Q: The target is a DUF4760 domain-containing protein from Terriglobus.

Target sequence: MATTADAELILKLYEMRREPVMRDARKFVVMDFNPKSEADLLAVQRGMGSQENAWWRQTVTYWEMASTLCLHGALDAELYFDANMEVIAVYTKFYELYKQATGVDFMPQTAKLIAKTESAQKRVENRKKAIARSAELAAANAAKA

Starting minibinder sequence: MSDDDKLLLKDLIHYVLVQYPDKNSPEDVKEYVKEMVKNEKDLKGPPSDEQILQIVVQVSFQI

The two are predicted to dock like this:
């Protein structure tokens, strides 16, 4: 059962990600960055000193920290995933390509939290359906052009 | 509408909102989502236009 302390943490997390620099970072990672290859992903992940690398690290570590709070019992996981769709969006978008490119798991604390939270697992699967269906529609439209 | 159907629609709509910012009206998002769910086996019943629009508004507050 989520508590008022959990609600305060949710609101604090919301406040933190609304800072102007975080908004820029989240826009890049969630919307603009759509790697097509392992090389595209690695250029950003390993490009220390670039703006894109900074945006990547800021967004990924923000969600990884929040998921770690849930793993340690400081924040209710059901409330966390119910209030925050973006963590699932970021994880699902990159985790397969990241594993292919690096050989290690993407956002391992978030992955662990999802693995123990049935509702979060369903959200990952729903998101994978959205990605796959969108690719099908794009391919169908291209074939008609 | 079942809780599972609502969750599926929320996840699909969030995806459309973040990946297709050029769909800048609730009606455009609704039409794209309807095409995405065409023949979707995990959806127990086709959602109404009003149900989809309600979820678009709800999800938009989380972005």
């Amino acid at each position: 059962m989520a508590t008022t302390a959990d609600a305060e943490l949710i609101l604090k997390l919301y406040e933190m990600r609304r800072e102007p620099v975080m908004r820029d970072a989240r826009k890049f990672v969630v919307m603009d960055f759509n790697p097509k290859s392992e090389a595209d992903l690695l250029a950003v992940q390993r490009g220390m000193g670039s703006q894109e690398n900074a945006w990547w690290r800021q967004t990924v570590t923000y969600w990884e920290m929040a998921s770690t709070l849930c793993l340690h019992g400081a924040l209710d996981a059901e409330l966390y995933f119910d209030a925050n769709m973006e963590v699932i969006a970021v994880y699902t978008k990159f985790y397969e390509l990241y594993k292919q490119a690096t050989g290690v798991d993407f956002m391992p604390q978030t992955a662990k939290l999802i693995a123990k939270t049935e509702s979060a697992q369903k959200r990952v699967e729903n998101r994978k359906k959205a990605i796959a269906r969108s690719a099908e529609l794009a391919a169908a439209n291209a074939a008609k052009a | 509408m079942s809780d599972d159907d609502k969750l599926l629609l929320k996840d699909l709509i969030h995806y459309v909102l973040v990946q297709y910012p050029d769909k800048n009206s609730p009606e455009d998002v609704k039409e794209y989502v309807k095409e995405m769910v065409k023949n979707e086996k995990d959806l127990k019943g086709p959602p109404s236009d009003e149900q989809i629009l309600q979820i678009v508004v709800q999800v938009s507050f989380q972005i």

All the structures and binding outcomes discussed here are computed predictions, and none has been measured.

What happens with H14->E in the binder's first helix?

A: It is predicted to impair binding severely, so the starting design remains the incumbent, the best so far. H14 lies against target M85 and hydrogen-bonds to target R127. Glutamate keeps the M85 contact and forms a salt bridge with R127, but binder V18 loses its packing on target V30 and M31, and binder D11 its packing on target R123. The new charge pair may not make up for the packing lost along the helix.

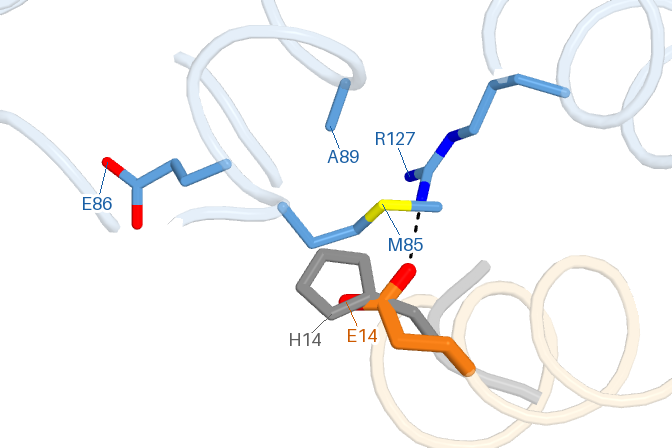
H14->E beside target M85, E86, A89 and R127, with the old side chain gray, the new one orange and target residues blue. These views use one predicted model apiece and draw its polar contacts as dashes; the text counts only contacts that most of the models share.

Q: What about D11->I in the first helix with V59->Y in the third?

A: The predicted loss is large. In the incumbent, D11 forms a salt bridge with target R123 and a hydrogen bond with target N126, while V59 touches target M85. Isoleucine cannot make those polar links, and tyrosine needs more room than valine. Either could matter, but the design cannot be placed reliably on the target, so its contacts are unknown.

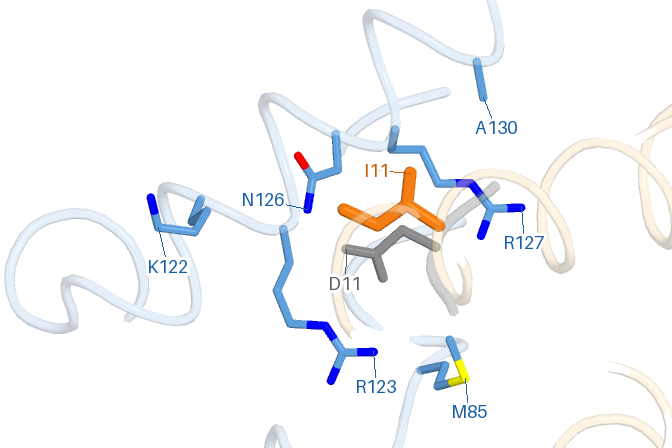
D11->I, overlaid on the incumbent's pose, near target R123, N126 and R127.

Q: How does Q19->M, at the end of the first helix, fare?

A: This design is expected to be a weaker binder. The glutamine amide hydrogen-bonds to target N34, whereas methionine only grazes target V30, M31 and N34. A salt bridge appears between binder K10 and target D82, but apparently does not compensate for the missing amide.

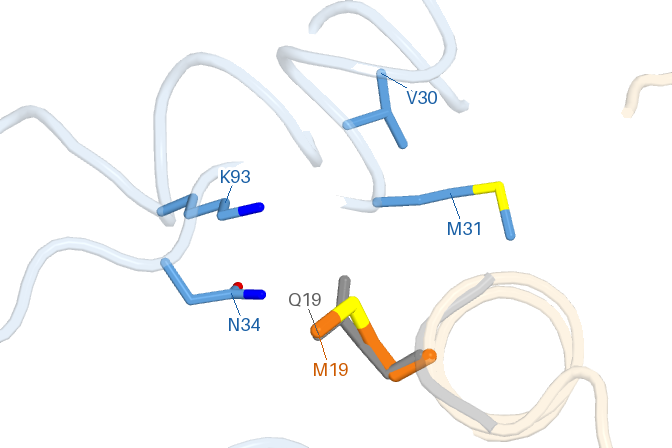
Q19->M with target V30, M31, N34 and K93.

Q: And L8->I with Y15->D, both in the first helix?

A: Together they are predicted to destabilize the complex greatly, and no dependable binding arrangement emerges. L8 normally rests on target N126, and the Y15 ring covers target R127, A130, I131 and S134. Putting a short, charged side chain over that partly nonpolar patch is a plausible cause, though neither change is tested alone.

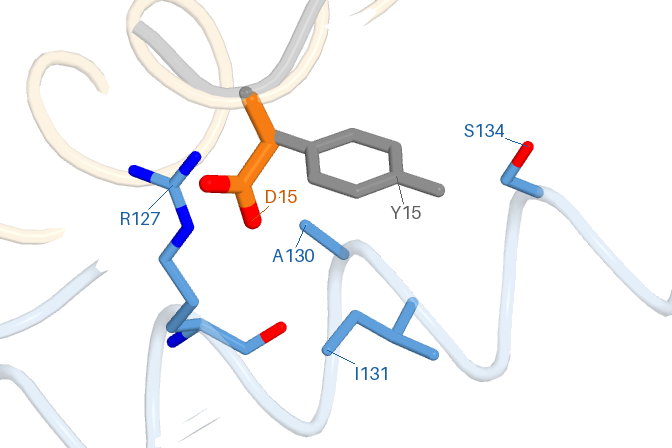
Y15->D, overlaid on the incumbent's pose, with target R127, A130, I131 and S134.

Q: What comes of V18->T in the first helix and M36->L in the second?

A: A predicted loss. V18 touches target V30 and M31, while the more polar threonine keeps only V30. Leucine at 36 retains the packing and backbone hydrogen bond with target R133 but trades target A130 for S134. Each position gives up a nonpolar partner, so either could contribute.

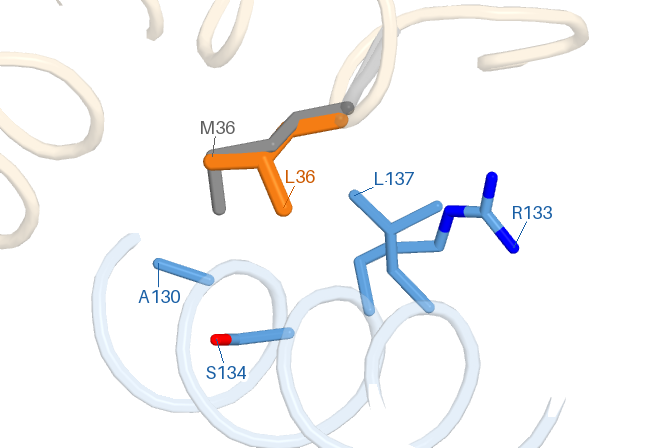
M36->L with target A130, R133, S134 and L137.

Q: What does Q62->R do in the third helix?

A: Predicted binding is about the same, and the change is not kept. Glutamine leans on target M85; arginine instead touches target A83 and hydrogen-bonds to the target backbone at D82 and A83. This looks like an even exchange.

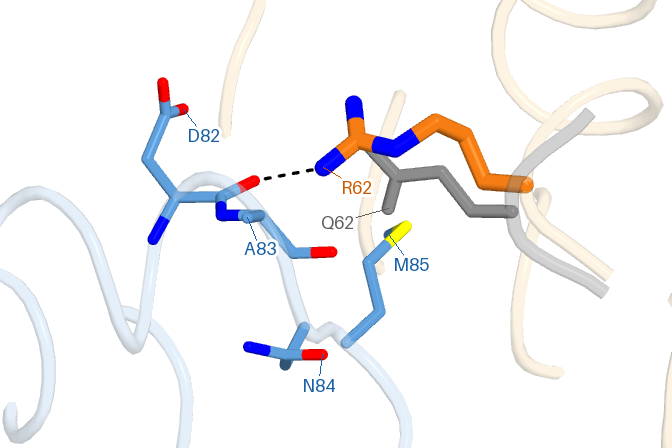
Q62->R with target D82, A83, N84 and M85.

Q: How about Y15->F?

A: No real difference in binding is expected, so the incumbent stays. Phenylalanine covers target R127, A130, I131 and S134 just as tyrosine does, although binder Y32 loses its hydrogen bond to S134. The hydroxyl at position 15 seems dispensable when the ring remains.

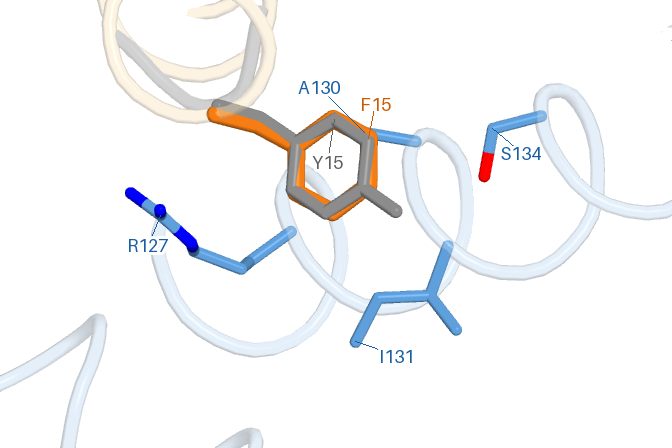
Y15->F with target R127, A130, I131 and S134.

Q: What if the change is Q19->D?

A: The design is expected to be a much weaker binder. Aspartate loses the hydrogen bond to target N34 and merely brushes target V30, while binder V18 comes away from target M31. The shorter side chain probably cannot reach glutamine's partner, and an unpaired charge beside nonpolar residues may explain why it fares worse than methionine.

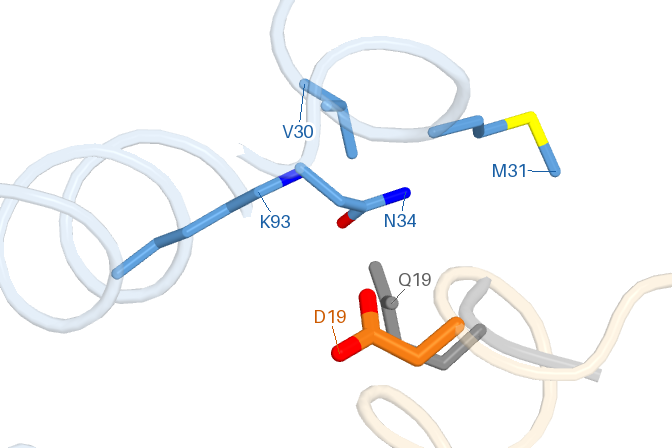
Q19->D with target V30, M31, N34 and K93.

Q: And H14->N together with D42->E, in the loop after the second helix?

A: That brings a large predicted loss. Asparagine preserves histidine's contacts with target M85 and R127, and E42 keeps the salt bridge to target K129 while adding one to K122. These local contacts do not explain the result. Elsewhere, binder E35 and M36 lose their backbone hydrogen bonds to target R133, and binder V59 leaves target M85, which may reflect a poorer overall fit.

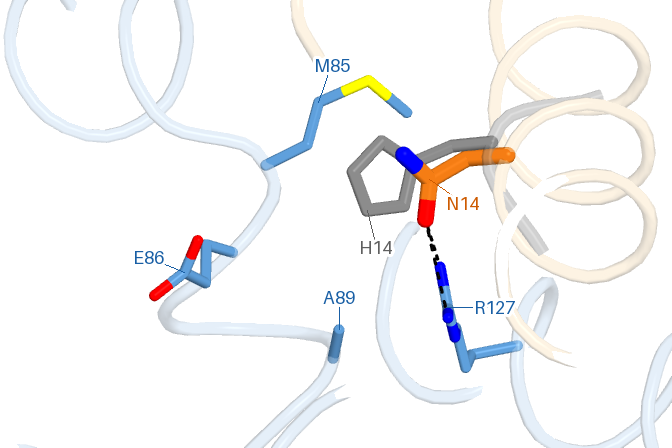
H14->N with target M85, E86, A89 and R127.

Q: What about L12->W in the first helix with Y32->D in the second?

A: The pair is predicted to leave binding essentially unchanged and is not carried forward. L12 touches only target A130; tryptophan also spreads over target N126, K129 and R133 and hydrogen-bonds to the N126 backbone. Aspartate at 32 gives up tyrosine's hydrogen bond to target S134 and its contact with L137. A gain at one site may be cancelling a loss at the other.

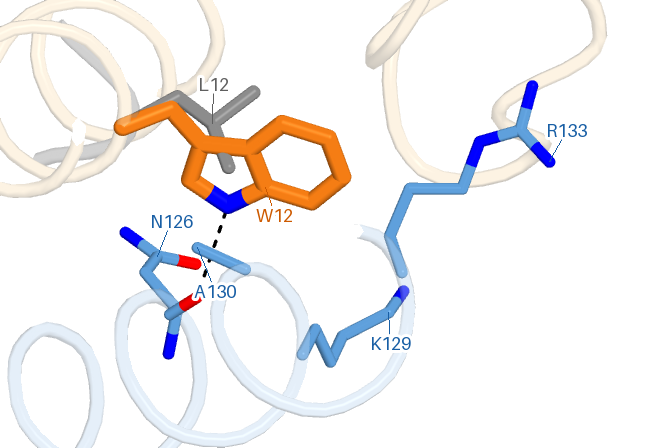
L12->W with target N126, K129, A130 and R133.

Q: How does L7->M in the first helix do alongside Y32->F?

A: This design is predicted to improve binding and becomes the incumbent, with both changes kept. L7 touches target K122 and R123, and methionine keeps only R123. F32 cannot hydrogen-bond to target S134 as tyrosine does, but lies against it and L137. Binder Y20 and M36 also settle onto S134, with Y20 bonding to its backbone, while binder Y15 loses contact with target R127 and S134. The repacking around S134 may be what helps, but neither change can be credited alone.

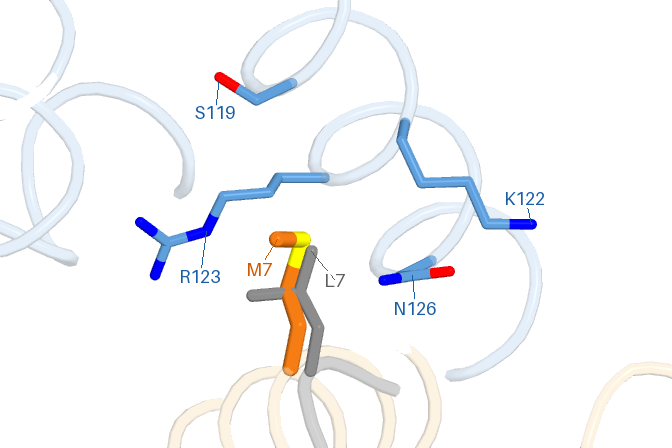
L7->M with target S119, K122, R123 and N126.

Q: On that incumbent, what does Y20->N do in the loop after the first helix?

A: Binding is expected to stay about level, so tyrosine is retained. Y20 rests on target S134 and hydrogen-bonds to its side chain and backbone, whereas asparagine finds no lasting partner. Binder Y15 regains target R127 and S134, which perhaps offsets the loss.

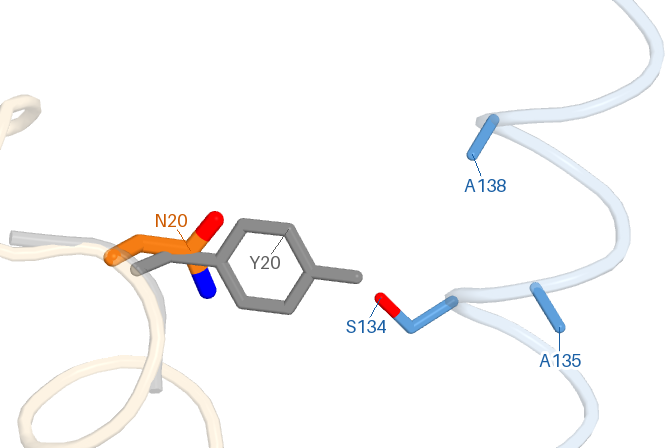
Y20->N with target S134, A135 and A138.

Q: And Y15->H?

A: It is predicted to stabilize the complex, and it joins M7 and F32 in a new incumbent. Where Y15 touches target A130 and I131, histidine keeps both, adds R127 and hydrogen-bonds to S134. Binder Y20 also gains a hydrogen bond to the backbone of target A135 and contact with A138. A smaller ring with polar nitrogens seems to suit this mixed surface, and may let the neighboring loop fit better.

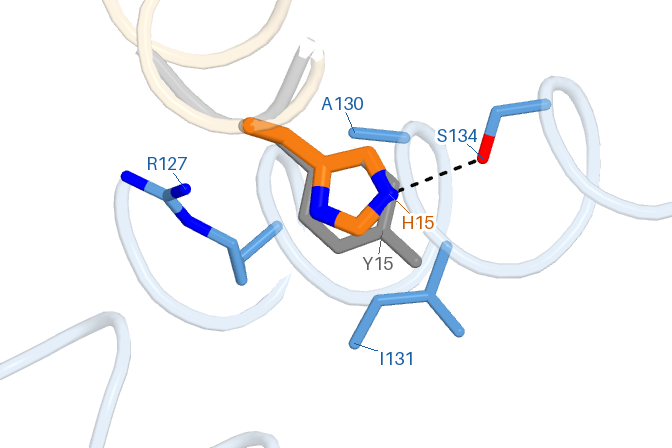
Y15->H with target R127, A130, I131 and S134.

Q: What happens with N24->L in the first loop and E35->L in the second helix?

A: The combination is predicted to impair binding. Position 24 has no persistent target contact with either side chain. Leucine at 35 still touches target L137, but the backbone hydrogen bond with target R133 disappears, as do binder Y20's hydrogen bonds to target S134 and A135. Those lost polar links may account for the outcome, whichever change causes them.

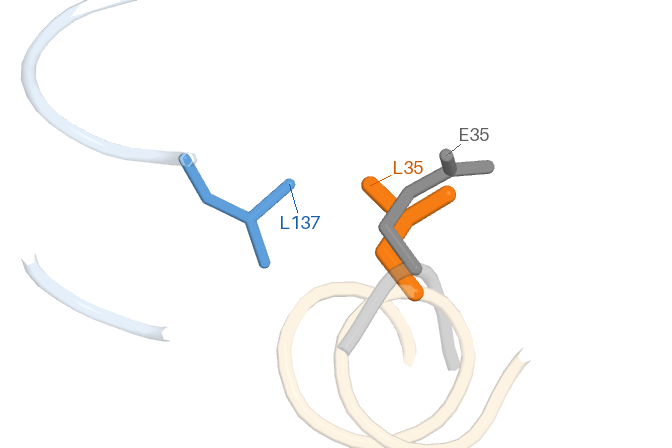
E35->L beside target L137.

Q: What is the prediction for Q19->F?

A: A weaker binder is expected. In this incumbent, Q19 hydrogen-bonds to both target N34 and K93. Phenylalanine lies against target V30, A89 and K93, but its ring cannot supply those bonds. Extra packing appears to be a poor substitute for the amide here.

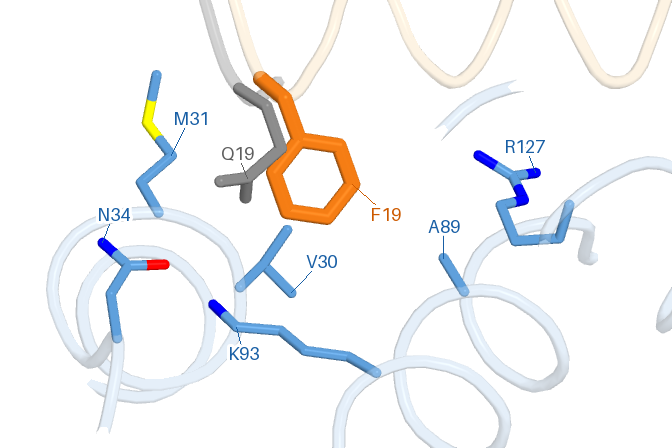
Q19->F with target V30, N34, A89 and K93.

Q: How about L8->F with F61->L in the third helix?

A: Neither a gain nor a loss is predicted, and the incumbent stands. F8 keeps leucine's contact with target N126 and extends to K129. F61 only skims target Y14, and leucine there has no consistent contact. Target R133 gains a salt bridge with binder E40 but loses its backbone hydrogen bond with binder E35, so the differences may balance.

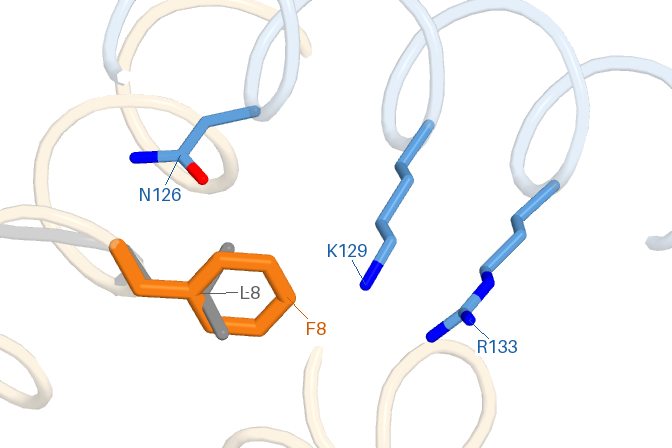
L8->F with target N126, K129 and R133.

Q: And Q19->L combined with M36->D?

A: They are predicted to destabilize the complex severely, leaving no trustworthy picture of the new contacts. Leucine cannot reproduce Q19's hydrogen bonds to target N34 and K93. M36 nestles among target A130, R133, S134 and L137, where a short, charged aspartate would probably fit badly. Their separate shares are unknown.

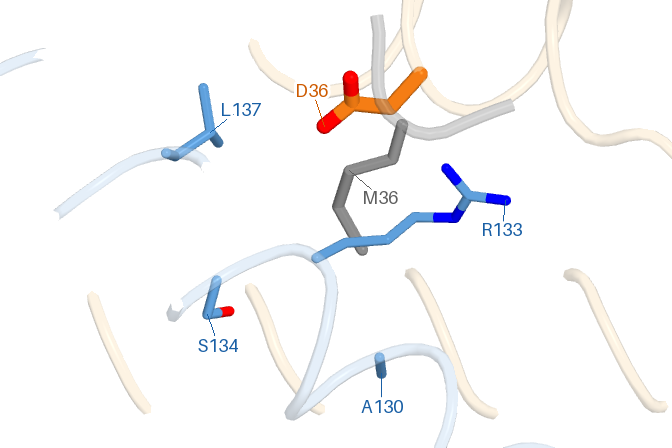
M36->D, overlaid on the incumbent's pose, with target A130, R133, S134 and L137.

Q: What do L17->F and Q19->Y do together in the first helix?

A: The result is a predicted loss. Position 17 hardly reaches target M31 with either side chain. Tyrosine at 19 leans on target K93 without glutamine's hydrogen bonds to N34 and K93, and binder H15 loses contact with target R127. This fits the other replacements of Q19, although a contribution from F17 cannot be excluded.

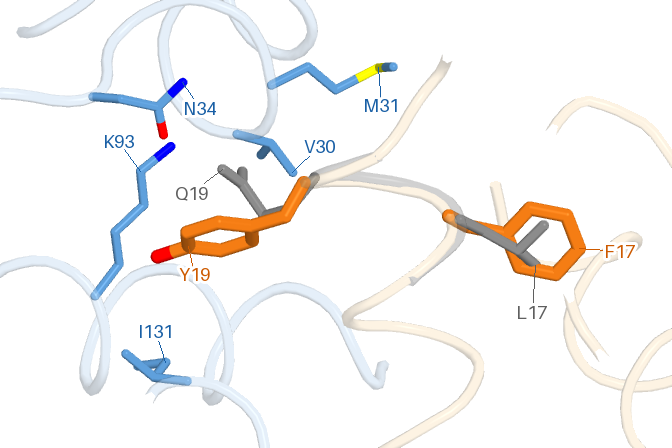
Q19->Y and L17->F with target V30, M31, N34, K93 and I131.

Q: Which design is best overall?

A: The incumbent carrying L7->M, Y15->H and Y32->F. It is expected to be a much stronger binder than the start, and its interface is modelled with confidence.

Final sequence: MSDDDKMLLKDLIHHVLVQYPDKNSPEDVKEFVKEMVKNEKDLKGPPSDEQILQIVVQVSFQI

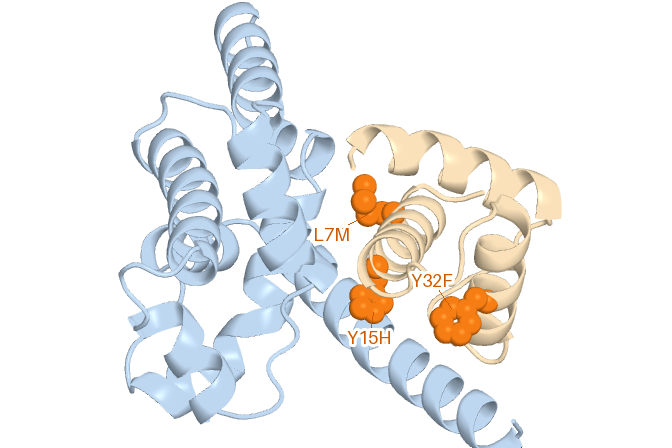
The whole final complex, with the target pale blue, the binder pale orange and the side chains that differ from the start as orange spheres.

Q: What does this target want from a binder?

A: The predictions favor close packing along the target helix from R123 to A138, supported by well-placed polar groups. Binder position 15 suits a ring over target A130 and I131, preferably histidine, which also bonds to S134. Methionine at 36 and phenylalanine at 32 cover target S134 and L137, though F32's predicted gain is seen only together with M7. Glutamine at 19, bonding to target N34 and K93, is favored over every replacement tried. The best design also keeps H14 against target M85 and R127, D11 paired with target R123 and N126, V18 on target V30, and acidic E40 and D42 beside target K129.

The predictions argue against glutamate at binder position 14 and against acidic, nonpolar or aromatic replacements at 19. Aspartate at 15 or 36 and isoleucine at 11 also look risky, though each appears only in a paired change. Binder positions 20 and 62 tolerate the replacements tried. Added salt bridges or larger side chains do not reliably bring a predicted gain, particularly when existing packing or hydrogen bonds are lost in exchange.